The target is a helix-turn-helix domain-containing protein from Microbacterium, possibly a single domain of it.

Target sequence: MARTSVRQIIRSGTLTRHELTPGQSIVLLALADRADATGESFPSQETLALDLGMSRLGIRKCIDVLVDKHLVEIVEKGGPRRSTRYRITVPSYLRATL

Starting nanobody, numbered sequentially rather than by an antibody scheme: EVQLVESGGGLVQPGGSLRLSCAASGRTFSINKMGWFRQAPGKGRELVASILARGDYPYYPDSVEGRFTISRDNAKRMVYLQMNSLRAEDTAVYYCAATGKLGSADYYDYWGQGTQVTVSS

All structures and binding effects here are computed, and it would take experiments to confirm them.

The first mutant has threonine in place of Ser104, in the binder's CDR3. The starting design has no reliable pose on the target, so the serine has no known partner. In summary, the edit is a predicted setback. The mutant's placement is also uncertain, leaving no contacts to explain the result.

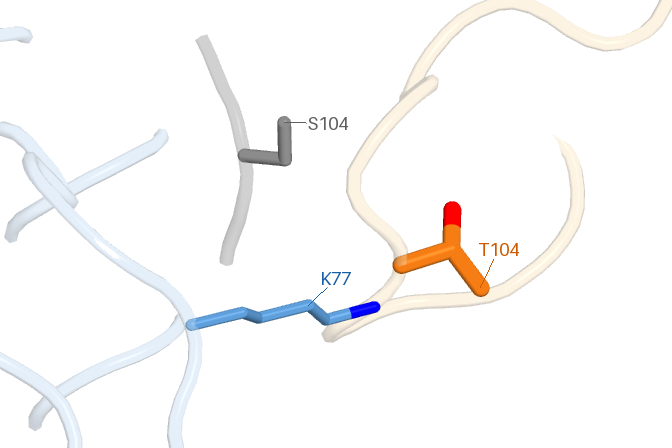
Threonine (orange) in place of Ser104 (gray) near the target's Lys77 (blue), with the old binder overlaid on the new pose. Throughout, dashed lines are the polar contacts of just the one model drawn; the description keeps to bonds found in a majority of the models.

Again from the starting design, lysine goes in place of Tyr107, a CDR3 residue with no assignable contacts. This variant is predicted to bind the target worse. It trades an aromatic ring for a positive charge, but with the pose still unresolved the cause is unclear.

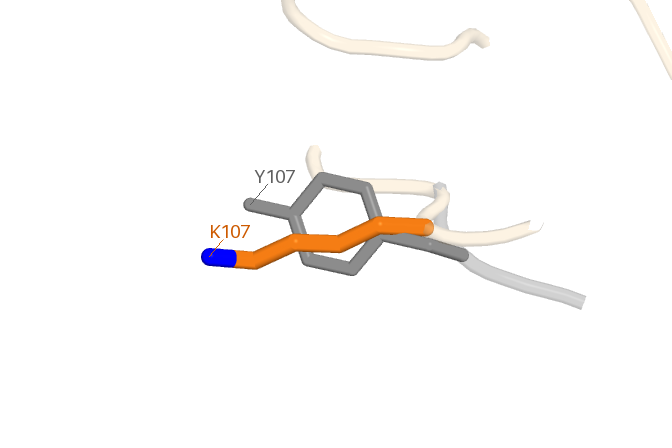
Lysine in place of Tyr107, with the old binder overlaid on the new pose and no target residue in range.

Two edits come together next: proline in place of Tyr59 in CDR2 and tyrosine in place of Ser104 in CDR3, neither position having known contacts. With both installed, the nanobody is expected to be an inferior binder. No dependable pose emerges, and the loss cannot be assigned to either edit.

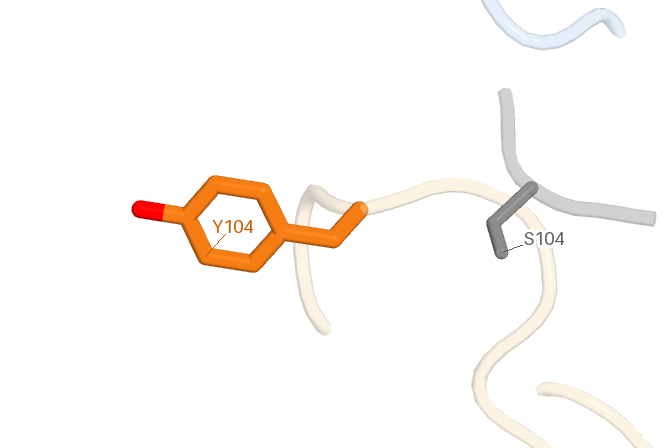
Tyrosine in place of Ser104, with the old binder overlaid on the new pose and no target residue in range.

Threonine goes in place of Gly55 in CDR2, another residue whose contacts are unknown in the starting design. Predicted affinity increases, and this mutant becomes the best design so far. The binder now has a defined pose, although Thr55 makes no lasting contact with the target. Threonine allows fewer backbone conformations than glycine, so it may help by settling the shape of CDR2.

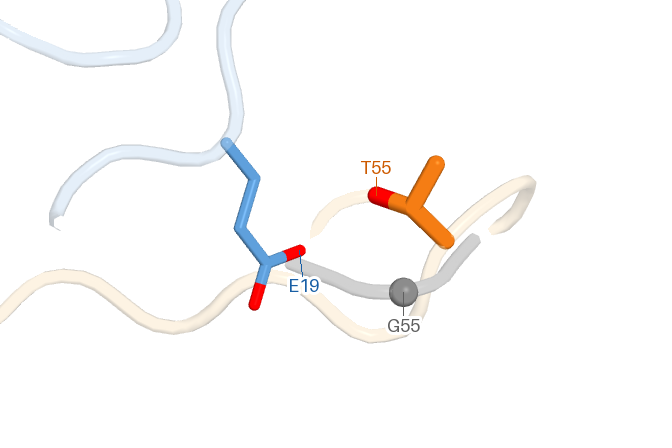
Threonine in place of Gly55, shown with the target's Glu19.

The next mutant has aspartate in place of Tyr57. This CDR2 tyrosine hydrogen-bonds to the target's His18 and rests against both His18 and Lys69. The edit amounts to a large predicted setback, and the binder no longer docks reliably. Aspartate is probably too short to cover the same surface, and the prospect of pairing with the target's lysine does not appear to compensate.

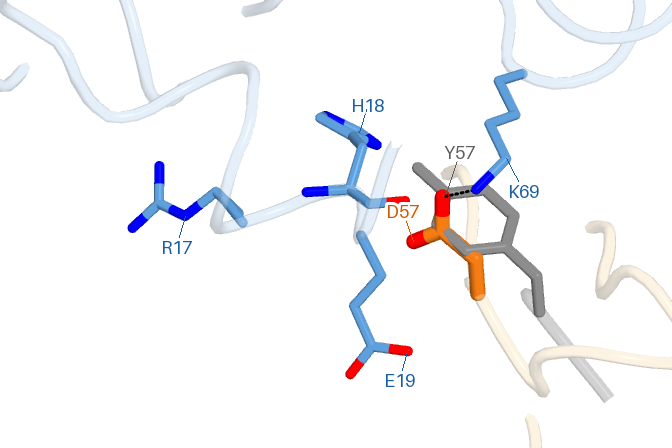
Aspartate in place of Tyr57, beside the target's Arg17, His18, Glu19 and Lys69.

Also in CDR2, tryptophan goes in place of Leu52, which lies against the target's Lys69. The tryptophan variant is predicted to bind far worse, and its placement becomes uncertain. Leucine suits the hydrocarbon stretch of a lysine side chain, whereas the much larger indole may not fit the space.

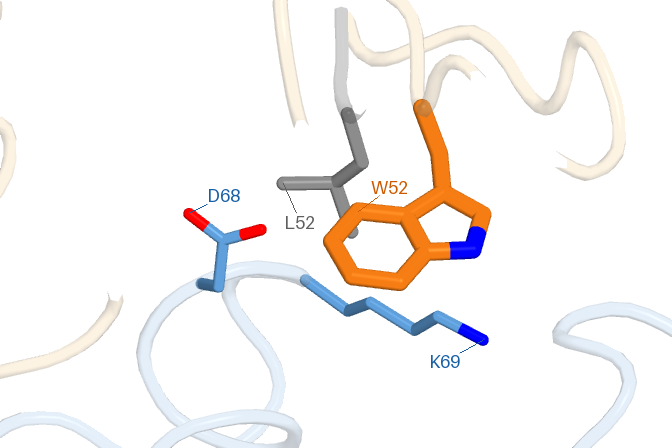
Tryptophan in place of Leu52, beside the target's Asp68 and Lys69.

The following mutant combines lysine in place of Asn32, in CDR1, with threonine in place of Ser104. The asparagine has no consistent target contact, and the serine only grazes the target's Val67 and Asp68. With this pair installed, the nanobody is modelled as a superior binder and becomes the best design so far.

Lys32 finds no stable partner, but the backbones of the binder's Thr104 and Ala105 now hydrogen-bond to the target's Asp68. Better seating of CDR3 around that carboxylate is a plausible reason, though neither edit can be credited alone. The same threonine was unfavorable in the starting design, so any benefit from it seems to depend on the surrounding sequence.

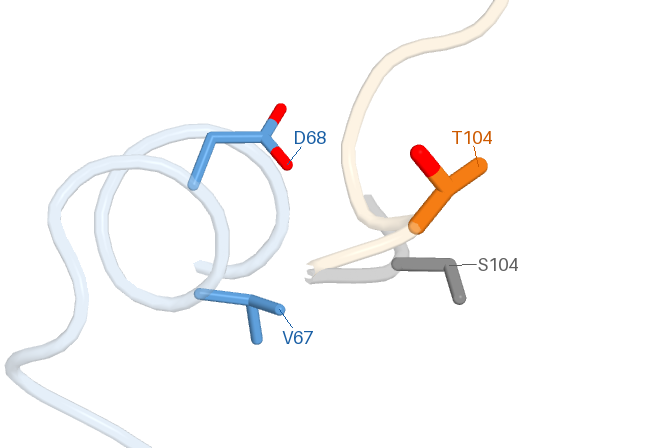
Threonine in place of Ser104, beside the target's Val67 and Asp68.

Lysine in place of Tyr107 returns, now in a design where the tyrosine can be seen to make no sustained target contact. Predicted affinity is roughly maintained, and the edit is not kept. The lysine does not engage the target either, which may explain why this pose tolerates it.

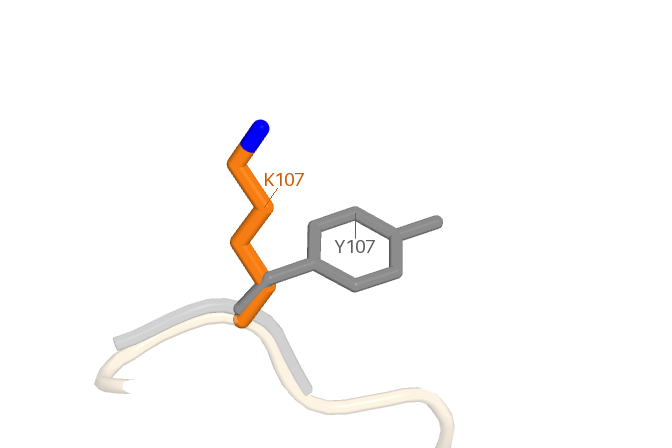
Lysine in place of Tyr107, with no target residue close enough to draw.

Aspartate goes in place of Gly100, a CDR3 residue with no regular partner on the target. Overall, this is a neutral change in the prediction, and the glycine stays. Asp100 gains no partner. Elsewhere, the binder's framework residue Asp62 loses a hydrogen bond to the target's Ser92, apparently at little cost.

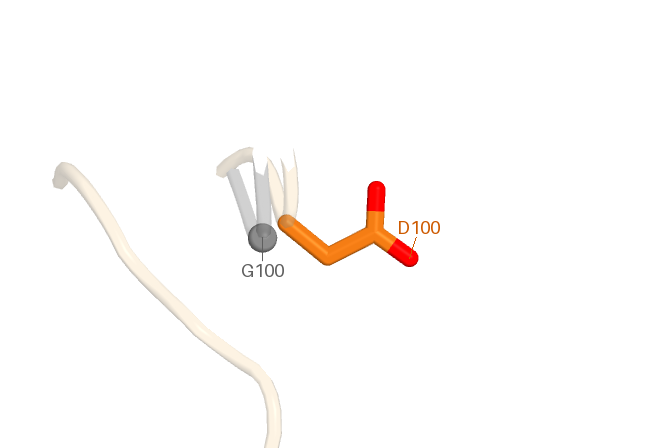
Aspartate in place of Gly100, with no target residue in range.

The next edit is isoleucine in place of Leu102, whose side chain in CDR3 presses against the target's Asp68. The isoleucine variant is expected to bind worse. Ile102 leans on the target's Asp64 instead, and the backbones of the binder's Thr104 and Ala105 lose their hydrogen bonds to Asp68. The two side chains are the same size, so shape is the likely cause: branching closer to the backbone may shift the loop.

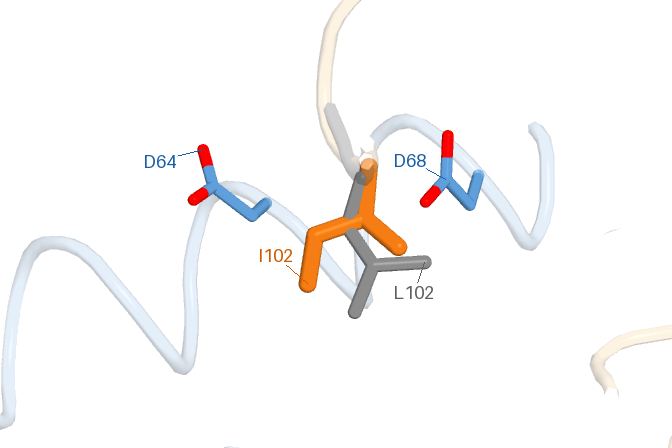
Isoleucine in place of Leu102, beside the target's Asp64 and Asp68.

Tyrosine goes in place of Gly103, whose backbone hydrogen-bonds to the target's Asp68 from CDR3. With tyrosine installed, the nanobody is predicted to be a far inferior binder, and it has no well-defined pose. The loop probably runs too close to the target helix to admit a ring, or needs a backbone conformation that glycine adopts more easily.

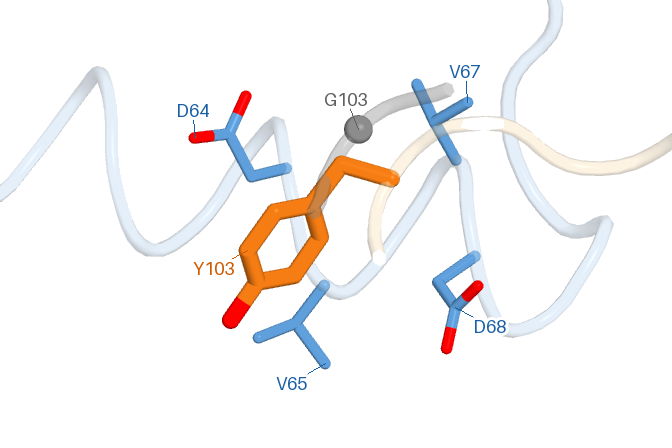
Tyrosine in place of Gly103, beside the target's Asp64, Val65, Val67 and Asp68.

Further along CDR3, phenylalanine goes in place of Ala105, which also bonds to the target's Asp68 through its backbone. Computed affinity decreases sharply, and the model cannot place this mutant with confidence. A bulky side chain may keep the backbone from approaching the carboxylate.

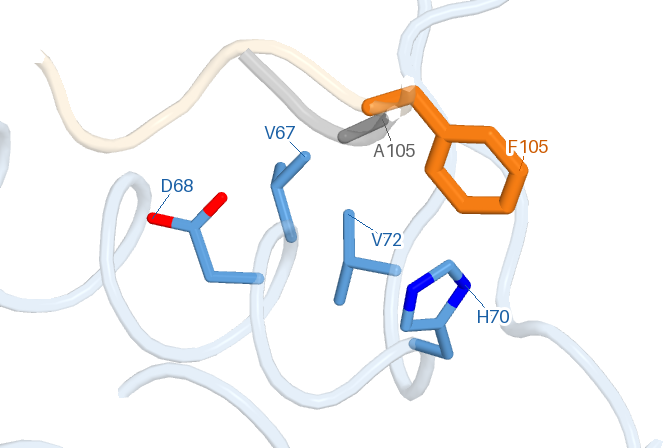
Phenylalanine in place of Ala105, beside the target's Val67, Asp68, His70 and Val72.

The next mutant has asparagine in place of Thr99, near the start of CDR3, where the threonine makes no persistent target contact. On balance the edit is a predicted improvement, and it gives the new best design so far. Asn99 does not engage the target itself, but the binder's Gly103 gains a backbone-to-backbone hydrogen bond with the target's Asp64, while the bond from the binder's Asp62 to the target's Ser92 disappears. The benefit is probably indirect, arising from how the base of the loop positions its tip.

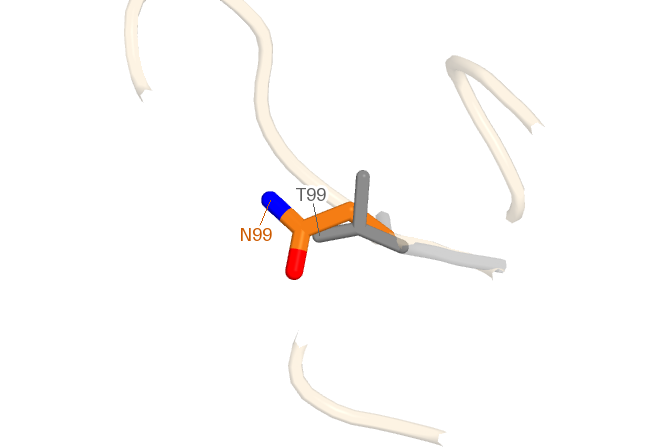
Asparagine in place of Thr99, with no target residue close enough to draw.

Aspartate in place of Gly100 is tried again, now next to Asn99, with the glycine still lacking a target partner. This variant is predicted to bind about as well, and it is not carried forward. Asp100 again makes no steady contact, but this time the binder's Asp62 regains its hydrogen bond to the target's Ser92. The same edit has both removed and restored that bond with little effect, which suggests the bond contributes little.

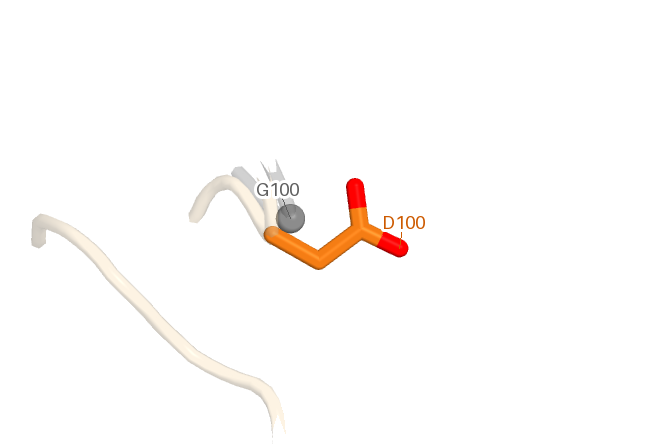
Aspartate in place of Gly100 in the Asn99 design, with no target residue in range.

Back in CDR2, glutamate goes in place of Tyr57, which at this stage hydrogen-bonds to the target's His18 and lies against His18, Glu19 and Lys69. With glutamate installed, the nanobody is expected to be a much weaker binder, and no trustworthy pose remains. Glutamate reaches further than aspartate but still lacks the flat ring, and its charge may be unwelcome near the target's Glu19.

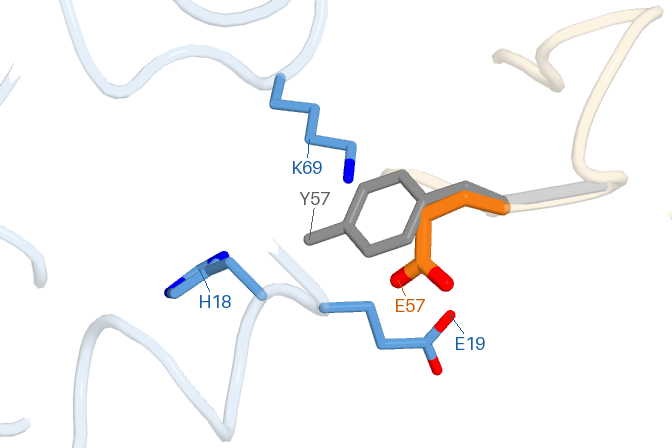
Glutamate in place of Tyr57, overlaid on the earlier design's pose beside the target's His18, Glu19 and Lys69.

Another mutant has phenylalanine in place of Tyr57, starting from those same contacts with the target's His18, Glu19 and Lys69. Predicted affinity decreases steeply. Phe57 keeps the packing against these residues but loses the hydrogen bond to His18. Since only the hydroxyl has been removed, the ring alone appears insufficient. Taken with the acidic variants, this suggests the site needs a hydrogen-bonding group held at the end of an aromatic ring.

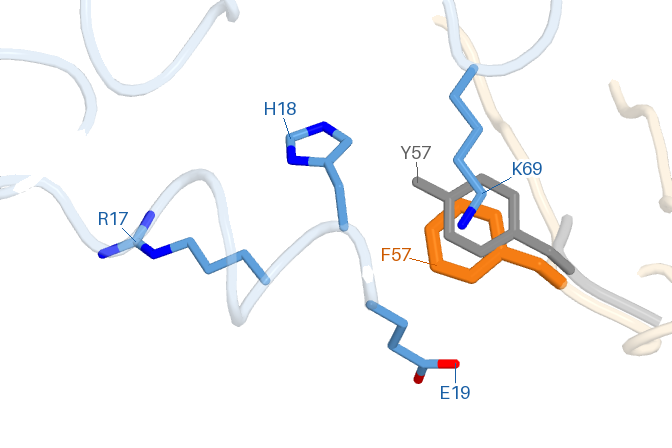
Phenylalanine in place of Tyr57, beside the target's Arg17, His18, Glu19 and Lys69.

Alanine goes in place of Pro58, a CDR2 residue with no stable target contact of its own. In summary, the edit is a predicted improvement, and it is kept. Ala58 makes no lasting contact either, while the binder's Asp62 recovers its hydrogen bond to the target's Ser92. That bond has not tracked earlier outcomes, so the contacts do not really explain the gain. Removing the proline's constraint may let the binder's neighboring Tyr57 and Tyr59 settle more comfortably.

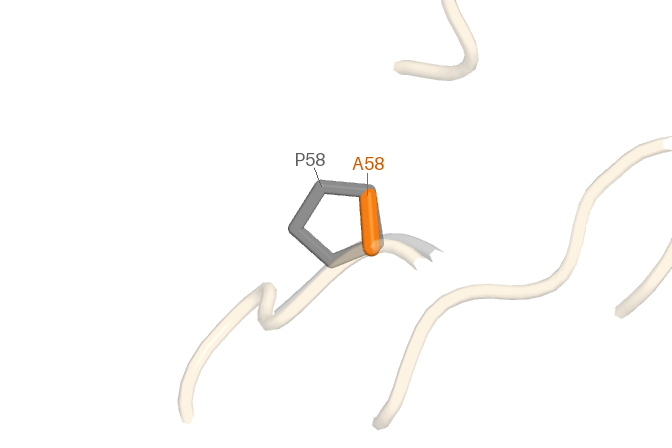
Alanine in place of Pro58, with no target residue close enough to draw.

This mutant is the best design overall. It carries lysine in place of Asn32, threonine in place of Gly55, alanine in place of Pro58, asparagine in place of Thr99 and threonine in place of Ser104. It is predicted to bind far better than the starting design, although confidence in its interface is only moderate.

Final sequence: EVQLVESGGGLVQPGGSLRLSCAASGRTFSIKKMGWFRQAPGKGRELVASILARTDYAYYPDSVEGRFTISRDNAKRMVYLQMNSLRAEDTAVYYCAANGKLGTADYYDYWGQGTQVTVSS

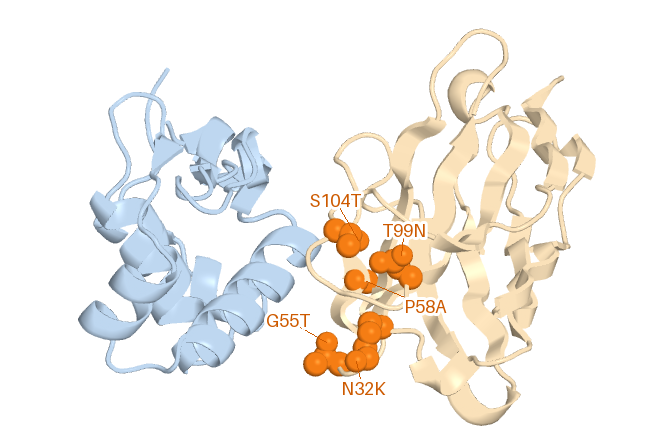
The whole final complex, with the target in pale blue, the binder in pale orange and the side chains that differ from the start as orange spheres.

The predictions favor a binder built around the target's helical residue Asp68. The binder's Lys33 forms a salt bridge with it, Leu102 rests against it, and the backbones of Gly103, Thr104 and Ala105 hydrogen-bond to it, with Gly103 also bonding to the backbone of the target's Asp64. This arrangement favors leucine over isoleucine at binder position 102 and small residues at 103 and 105, where aromatic side chains are very costly.

At the target's His18 and Lys69, the predictions favor tyrosine at binder position 57, with both ring and hydroxyl, and a moderately sized aliphatic side chain such as leucine at 52. The replacements to avoid are acids or phenylalanine at 57 and tryptophan at 52. The binder's Tyr59 and Asp106 meet the target's loop residue His70, by packing and hydrogen bonding respectively, and the binder's Asp62 bonds to the target's Ser92 and forms a salt bridge with Arg95. None of these three binder residues, nor Lys33, was edited alone, so their individual importance is untested.

Every single edit to a residue that firmly contacts the target lowers predicted binding, and binder positions 100 and 107 offer no gain with the residues tried. The predictions therefore favor preserving the contacting side chains and tuning nearby loop positions, as with Thr55, Ala58 and Asn99, which appear to help without holding the target themselves.